The target was a DUF4286 family protein from Bacteroidota, and the site chosen on it posed a mixed chemical problem. One strand offered a run of nonpolar and aromatic side chains, which reward close packing by greasy groups. Around them lay basic and acidic residues, which lose contact with water when covered and must be given partners in return. The strand's backbone also presented polar groups of its own. A binder therefore had to bury a nonpolar centre without neglecting the charged rim.

The binding outcomes are computational predictions, made from modelled complexes of target and binder. The structures are computed too; nothing was measured, and whether any of these proteins truly binds is unknown.

Target sequence: MIIYNVTVKLDAMIATEWLEYMQEIHIPDVMNTGCFSSYRISRLIEDTTEDDSPTYIIQYHCPSMEVFEKYEQNFATELREDVIKRYKDRFVSFRTLMEEISNSEN

Starting binder sequence: QNERVERLIRALENGDFEEVVEAMPEVAGVDVTHPISGSTRQFRLLLQLFLQIVKQQDLDDELVEAVKKALKKV

The centre of the site was target Phe94, on a strand that also carried Phe91, Val92, Ser93 and Arg95. The neighbouring strand residues Thr7 and Lys9 lay alongside, with Asp11, Asp51 and Asp89 in nearby loops. The starting binder, a minibinder of 74 residues, met this surface with a loop (residues 30 to 39) and its third helix (from residue 41), assisted by Met24 on the second helix. It served as the initial incumbent, the design against which the next was judged.

### D31E

The first change lengthened an acidic side chain in the binder's loop. Asp31 had paired with target Arg95 through a hydrogen bond between the two backbones, with no side-chain contact.

The calculation placed this design level with the incumbent in predicted binding, and the incumbent was retained. Glu31 kept the backbone bond and added a salt bridge to Arg95, while binder Thr33 shifted its packing from Ser93 to Arg80. The contacts do not explain why the extra salt bridge brought no gain.

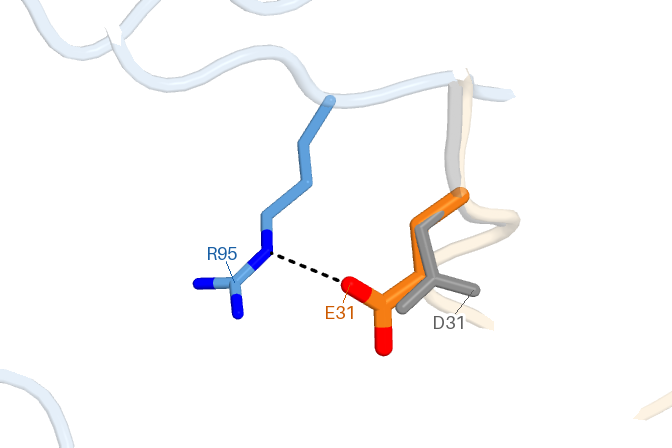
D31E in the binder, with target Arg95; the old side chain is gray, the new one orange and the target blue. These views use one predicted model apiece and draw its polar contacts as dashes; only those that persist from model to model count as bonds in the text.

### V32L

The next change enlarged a nonpolar loop residue. In the incumbent, Val32 packed against target Phe94.

V32L was predicted to impair binding, so the starting binder remained the incumbent. Leu32 still met Phe94, and Asp31 now formed a salt bridge with Arg95. However, Thr33 and His34 both lost their packing on Ser93, and Leu49 lost Thr7. The extra bulk may have disturbed its neighbours more than it helped at Phe94.

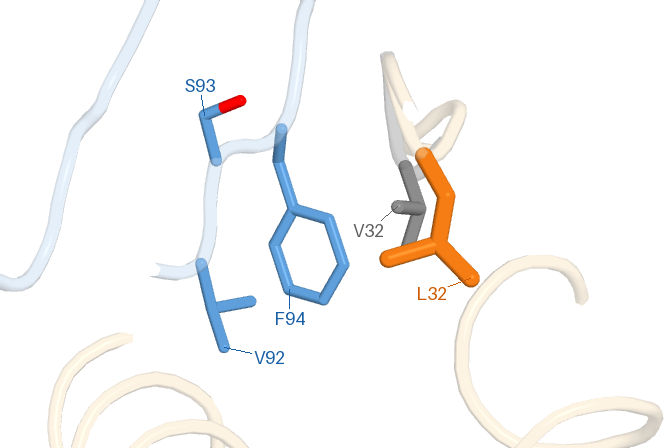
V32L in the binder, beside target Val92, Ser93 and Phe94.

### H34W

This change put a large aromatic ring in place of His34, which had packed on target Ile84, Phe91 and Ser93 and whose side chain had bonded to the backbone of Ser93.

Predicted affinity decreased sharply, and the incumbent stood. Trp34 covered Arg80, Ile84 and Phe91 but gave up both contacts with Ser93. Asp31 gained a salt bridge to Arg95, while Thr33 lost its side-chain bond to the Ser93 backbone and its packing on Ser93 and Phe94. The likeliest reason is size: the larger ring appears to have gained surface at the expense of the loop's polar contacts.

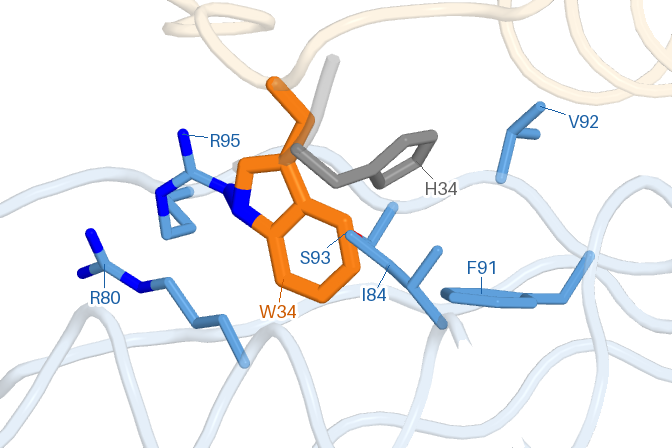
H34W in the binder, among target Arg80, Ile84, Phe91, Val92, Ser93 and Arg95.

### T33N

Thr33 sat in the same loop and was richly engaged. Its backbone bonded to target Arg80 and to the backbone of Ser93, its side chain bonded to Ser93, and it packed on Ser93, Phe94 and Arg95. The change made it asparagine.

The calculation disfavored this design, and the incumbent was kept. Asn33 preserved the backbone pairing with Ser93 and reached Arg80 with its side chain, and Asp31 again gained a salt bridge to Arg95. The backbone bond to Arg80, the side-chain bonds to Ser93 and the packing on Phe94 were gone, and Leu49 lost Thr7. A more polar side chain probably did not repay those losses.

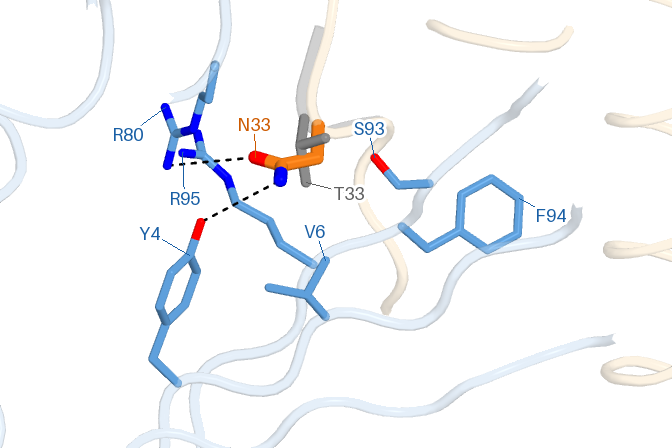
T33N in the binder, with target Tyr4, Val6, Arg80, Ser93, Phe94 and Arg95.

### L49F

On the third helix, Leu49 packed against target Thr7, Lys9 and Phe94. This change replaced it with a bulkier, aromatic side chain.

L49F was predicted to weaken binding, leaving the incumbent in place. Phe49 touched the same three residues, so nothing was lost at the position itself. Its neighbours fared less well: Leu46 left Val92, and Gln48 lost its packing on Lys9 and its hydrogen bond to Asp51, though it now packed on Asp51. Crowding by the larger ring is a plausible cause.

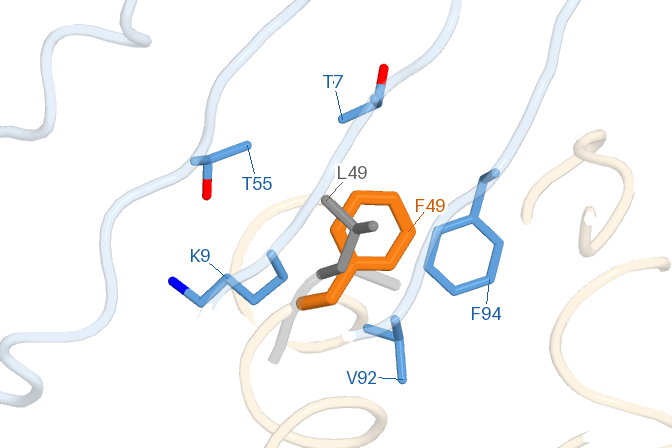
L49F in the binder, against target Thr7, Lys9, Thr55, Val92 and Phe94.

### Q52I

About one turn further along the helix, Gln52 made a single contact, a hydrogen bond to target Glu46. The change exchanged this polar side chain for a branched, nonpolar one.

Predicted affinity increased, and Q52I became the incumbent. Ile52 gave up Glu46 and packed instead on Leu44 and Thr55. Nonpolar packing here was probably worth more than one hydrogen bond at the rim.

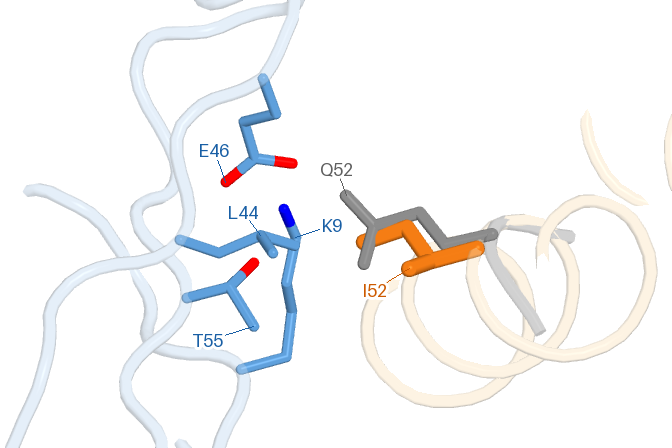
Q52I in the binder, near target Lys9, Leu44, Glu46 and Thr55.

### F50Y

Phe50, also on the third helix, packed on target Phe94. Changing it to tyrosine kept the ring and added a hydroxyl group.

The result was a large predicted loss, and the Q52I design remained the incumbent. Tyr50 still packed on Phe94, and no other contact changed. The added polar group may have been poorly accommodated, but the contacts do not account for so severe a penalty.

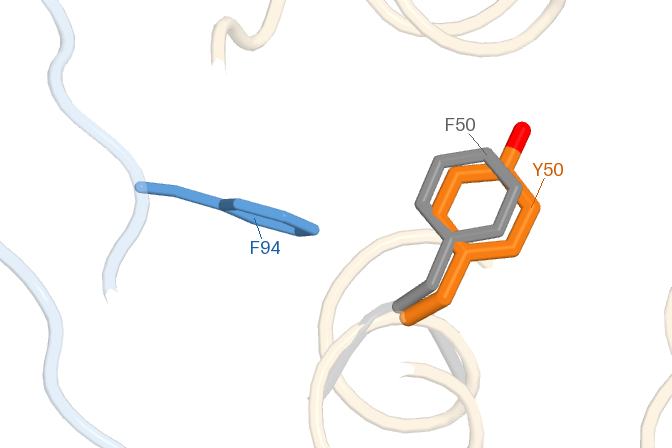
F50Y in the binder, facing target Phe94.

### L49Y

Position 49 was changed again, this time to tyrosine. In the current incumbent, Leu49 packed on target Thr7, Lys9, Val92 and Phe94.

This design, too, was disfavored by the calculation, and the incumbent did not change. Tyr49 reached Thr55 but lost Val92, while binder Val30, Phe50 and Ile53 all lost their packing on Phe94. As with phenylalanine, a large ring seems to have displaced smaller contacts around it.

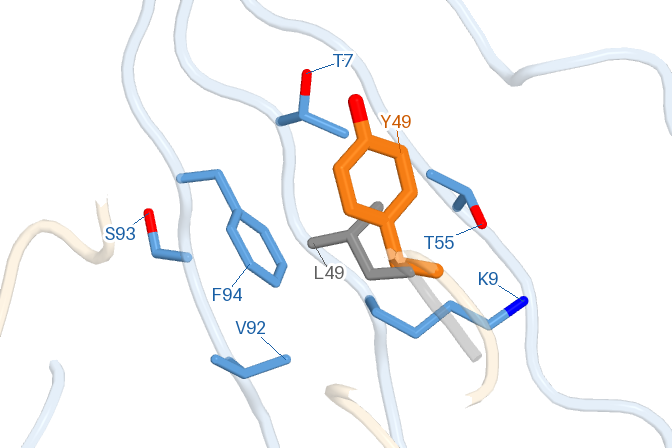
L49Y in the binder, with target Thr7, Lys9, Thr55, Val92, Ser93 and Phe94.

### M24F + L45F

Two nonpolar residues were made aromatic together. Met24, on the second helix, packed on target Phe94; Leu45, on the third, packed on Lys9, Arg90, Phe91 and Val92.

Binding was predicted to be far weaker, and the incumbent was retained. Phe24 kept Phe94. Phe45 spread to Leu10, Asp11 and Ser53 but left Phe91, and Thr33 lost both its backbone pairing and its packing with Ser93. The added bulk may have shifted the loop, though the pair does not show which change was responsible.

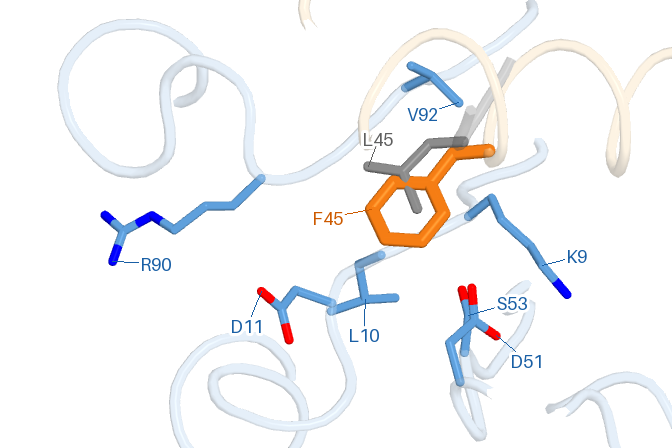
L45F in the binder, among target Lys9, Leu10, Asp11, Asp51, Ser53, Arg90 and Val92.

### T33G

This change removed the side chain at position 33 altogether. Thr33 still had backbone bonds to target Arg80 and Ser93, a side-chain bond to Ser93, and packing on Ser93, Phe94 and Arg95.

T33G was predicted to improve binding and became the incumbent, now carrying Q52I and T33G. Gly33 kept both backbone bonds and lost every side-chain contact. The backbone was probably the more useful part of this residue, since asparagine, which lost the backbone bond to Arg80, had been disfavored.

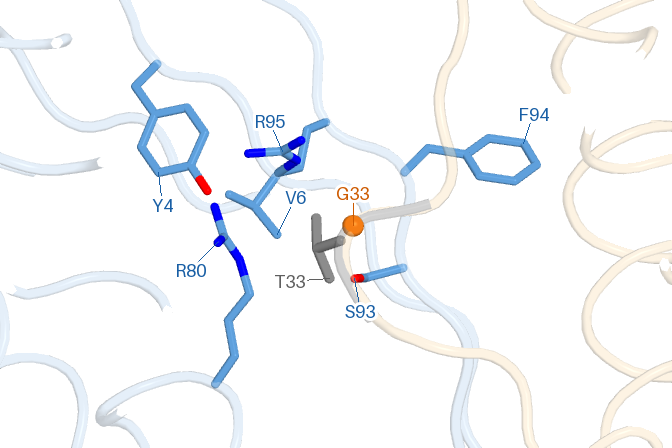
T33G in the binder, with target Tyr4, Val6, Arg80, Ser93, Phe94 and Arg95.

### Q42M + Q48S + F50T

Three third-helix residues changed at once. Gln42 packed on target Asp89 and Val92, and its side chain bonded to the backbone of Phe91; Gln48 packed on Lys9 and bonded to Asp51; Phe50 packed on Phe94.

Predicted affinity fell heavily, so the incumbent was unchanged. Met42 kept its packing but not its hydrogen bond, Ser48 kept Lys9 but not Asp51, and Thr50 had only marginal contact with Phe94. Ser37 gained a bond to Asp89, but Ser39 lost that residue entirely. Loss of polar partners and of an aromatic ring could each have contributed; the combination does not separate them.

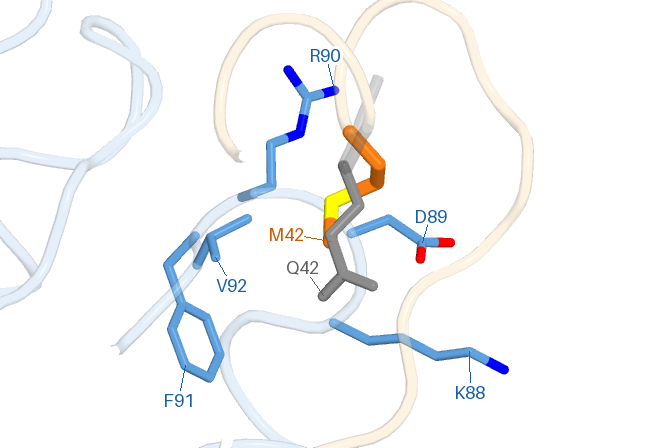
Q42M in the binder, near target Lys88, Asp89, Arg90, Phe91 and Val92.

### V32L + H34N + L46F

This design revisited two loop positions and enlarged one on the third helix. Val32 packed on target Phe94; His34 packed on Ile84, Phe91 and Ser93, with a side-chain bond to the Ser93 backbone; Leu46 packed on Val92 and Phe94.

The combination was predicted to improve binding and became the incumbent. Asn34 bonded to the backbones of both Phe91 and Ser93, while Leu32 and Phe46 kept their predecessors' contacts. Pro35 now met Ile84, Ile36 met Val92 and Leu45 met Asp11, although Ser39 and Arg41 lost packing on Asp89. The compact, polar Asn34 may have suited the exposed backbone, but the gain belongs to the three changes together.

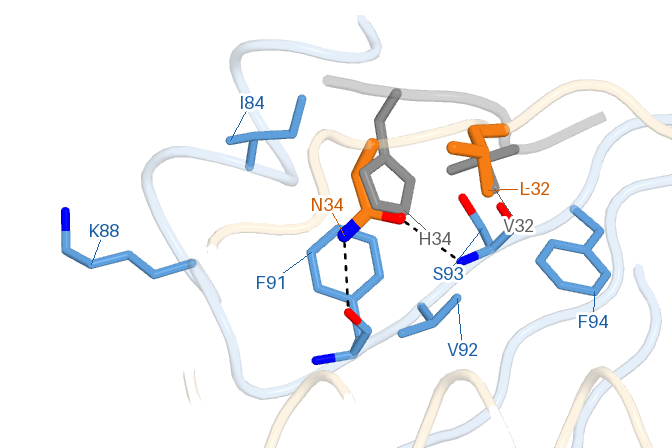
V32L and H34N in the binder, with target Ile84, Lys88, Phe91, Val92, Ser93 and Phe94.

### R44K

Arg44, on the third helix, formed a salt bridge with target Asp51. The change substituted the other common basic side chain.

Predicted affinity was essentially unchanged, and the incumbent kept its arginine. Lys44 made the same salt bridge, which suggests that positive charge mattered more here than the shape of the group carrying it.

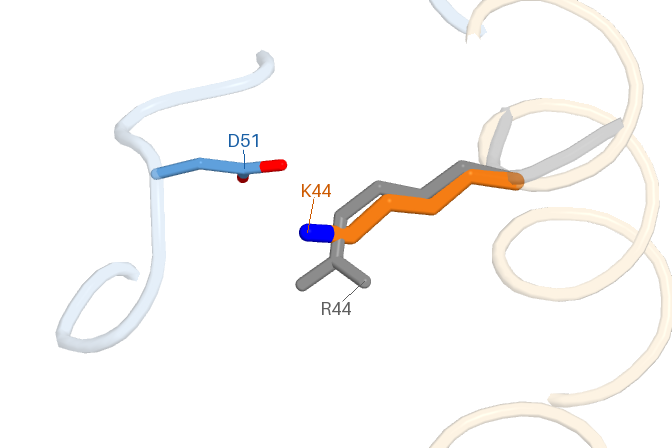
R44K in the binder, opposite target Asp51.

### M24A + I53F

Met24 and Ile53 both packed on target Phe94, from the second and third helices respectively. Here the first was cut back to alanine and the second enlarged to phenylalanine.

Binding was predicted to improve, and this pair joined the incumbent. Ala24 had no lasting contact with the target, whereas Phe53 packed on Thr7 as well as Phe94. The new aromatic contact may have compensated for the lost methionine, but the two effects were not isolated.

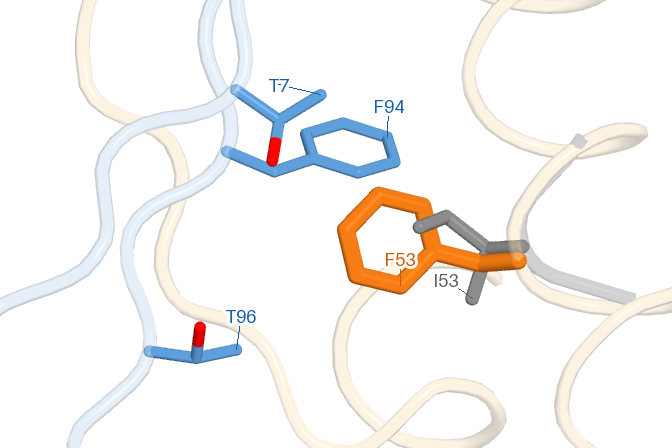
I53F in the binder, against target Thr7, Phe94 and Thr96.

### L49S + I52L

Two nonpolar helix positions were altered together. Leu49 packed on target Thr7, Lys9, Val92, Ser93 and Phe94, and Ile52 on Leu44 and Thr55.

The calculation ranked this design below the incumbent, which was retained. Ser49 kept only Lys9 and Phe94, and Leu52 only Leu44. Val30 also lost Thr96, and Phe50 lost Phe94. Reduced nonpolar packing is the probable reason, without a way to divide the blame.

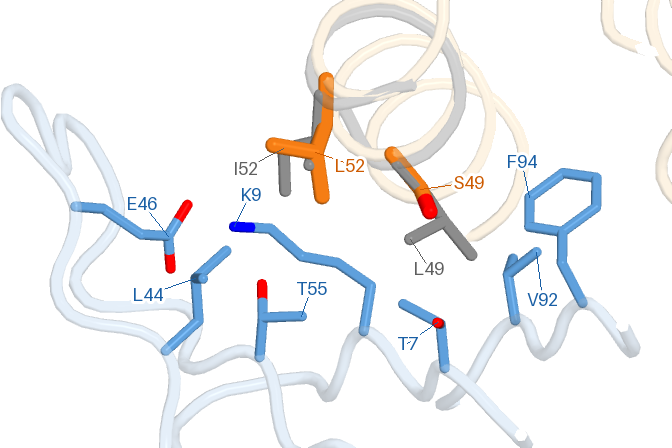
L49S and I52L in the binder, with target Thr7, Lys9, Leu44, Glu46, Thr55, Val92 and Phe94.

### F53H

This change turned Phe53, which packed on target Thr7 and Phe94, into histidine, a smaller and more polar aromatic residue.

No meaningful difference in binding was predicted, and the incumbent stayed as it was. His53 packed on the same two residues, consistent with an aromatic ring of either kind being tolerated here.

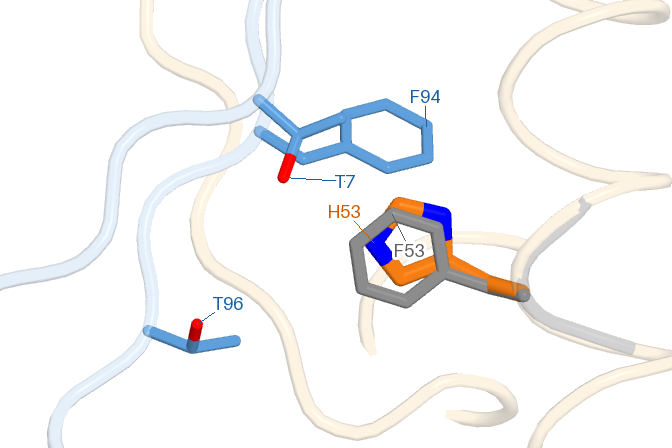
F53H in the binder, beside target Thr7, Phe94 and Thr96.

### The final design and what the site favored

The best design overall was the one carrying Q52I, T33G, V32L, H34N, L46F, M24A and I53F. Its predicted affinity was far higher than that of the starting binder.

Final binder sequence: QNERVERLIRALENGDFEEVVEAAPEVAGVDLGNPISGSTRQFRLFLQLFLIFVKQQDLDDELVEAVKKALKKV

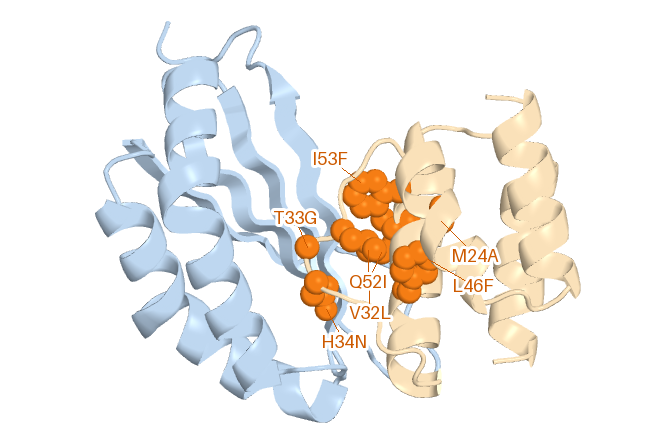
The whole final complex, with the target pale blue, the binder pale orange and the side chains that differ from the start shown as orange spheres.

The predictions favored a nonpolar centre built around target Phe94. Binder positions 32, 46, 49, 50 and 53 all packed there, but they did not want the same side chain. Position 49 favored leucine: phenylalanine and tyrosine were each disfavored alone, and serine was disfavored alongside I52L. Position 50 favored phenylalanine, with even tyrosine heavily penalised. Position 53 accepted phenylalanine or histidine, and position 52 favored isoleucine over glutamine, against target Leu44 and Thr55. Leucine at 32 was unfavorable alone in the starting binder, yet part of a favorable combination later, so its value probably depended on its surroundings.

In the loop, the predictions favored small residues that left the backbone pairing with target Ser93 intact. Glycine served best at 33. At 34, tryptophan was strongly disfavored, while asparagine, which can bond to exposed backbone, appeared in a successful combination.

At the rim, a basic residue at 44 suited target Asp51, with arginine and lysine equivalent. Gln42 and Gln48 supplied hydrogen bonds that seem worth keeping, though their replacement was tested only together with that of Phe50. An added salt bridge to target Arg95 was no guarantee of improvement: it appeared in one neutral design and three unfavorable ones. Above all, the predictions advised against adding bulk simply to touch more of the target, when it cost the contacts of neighbouring residues.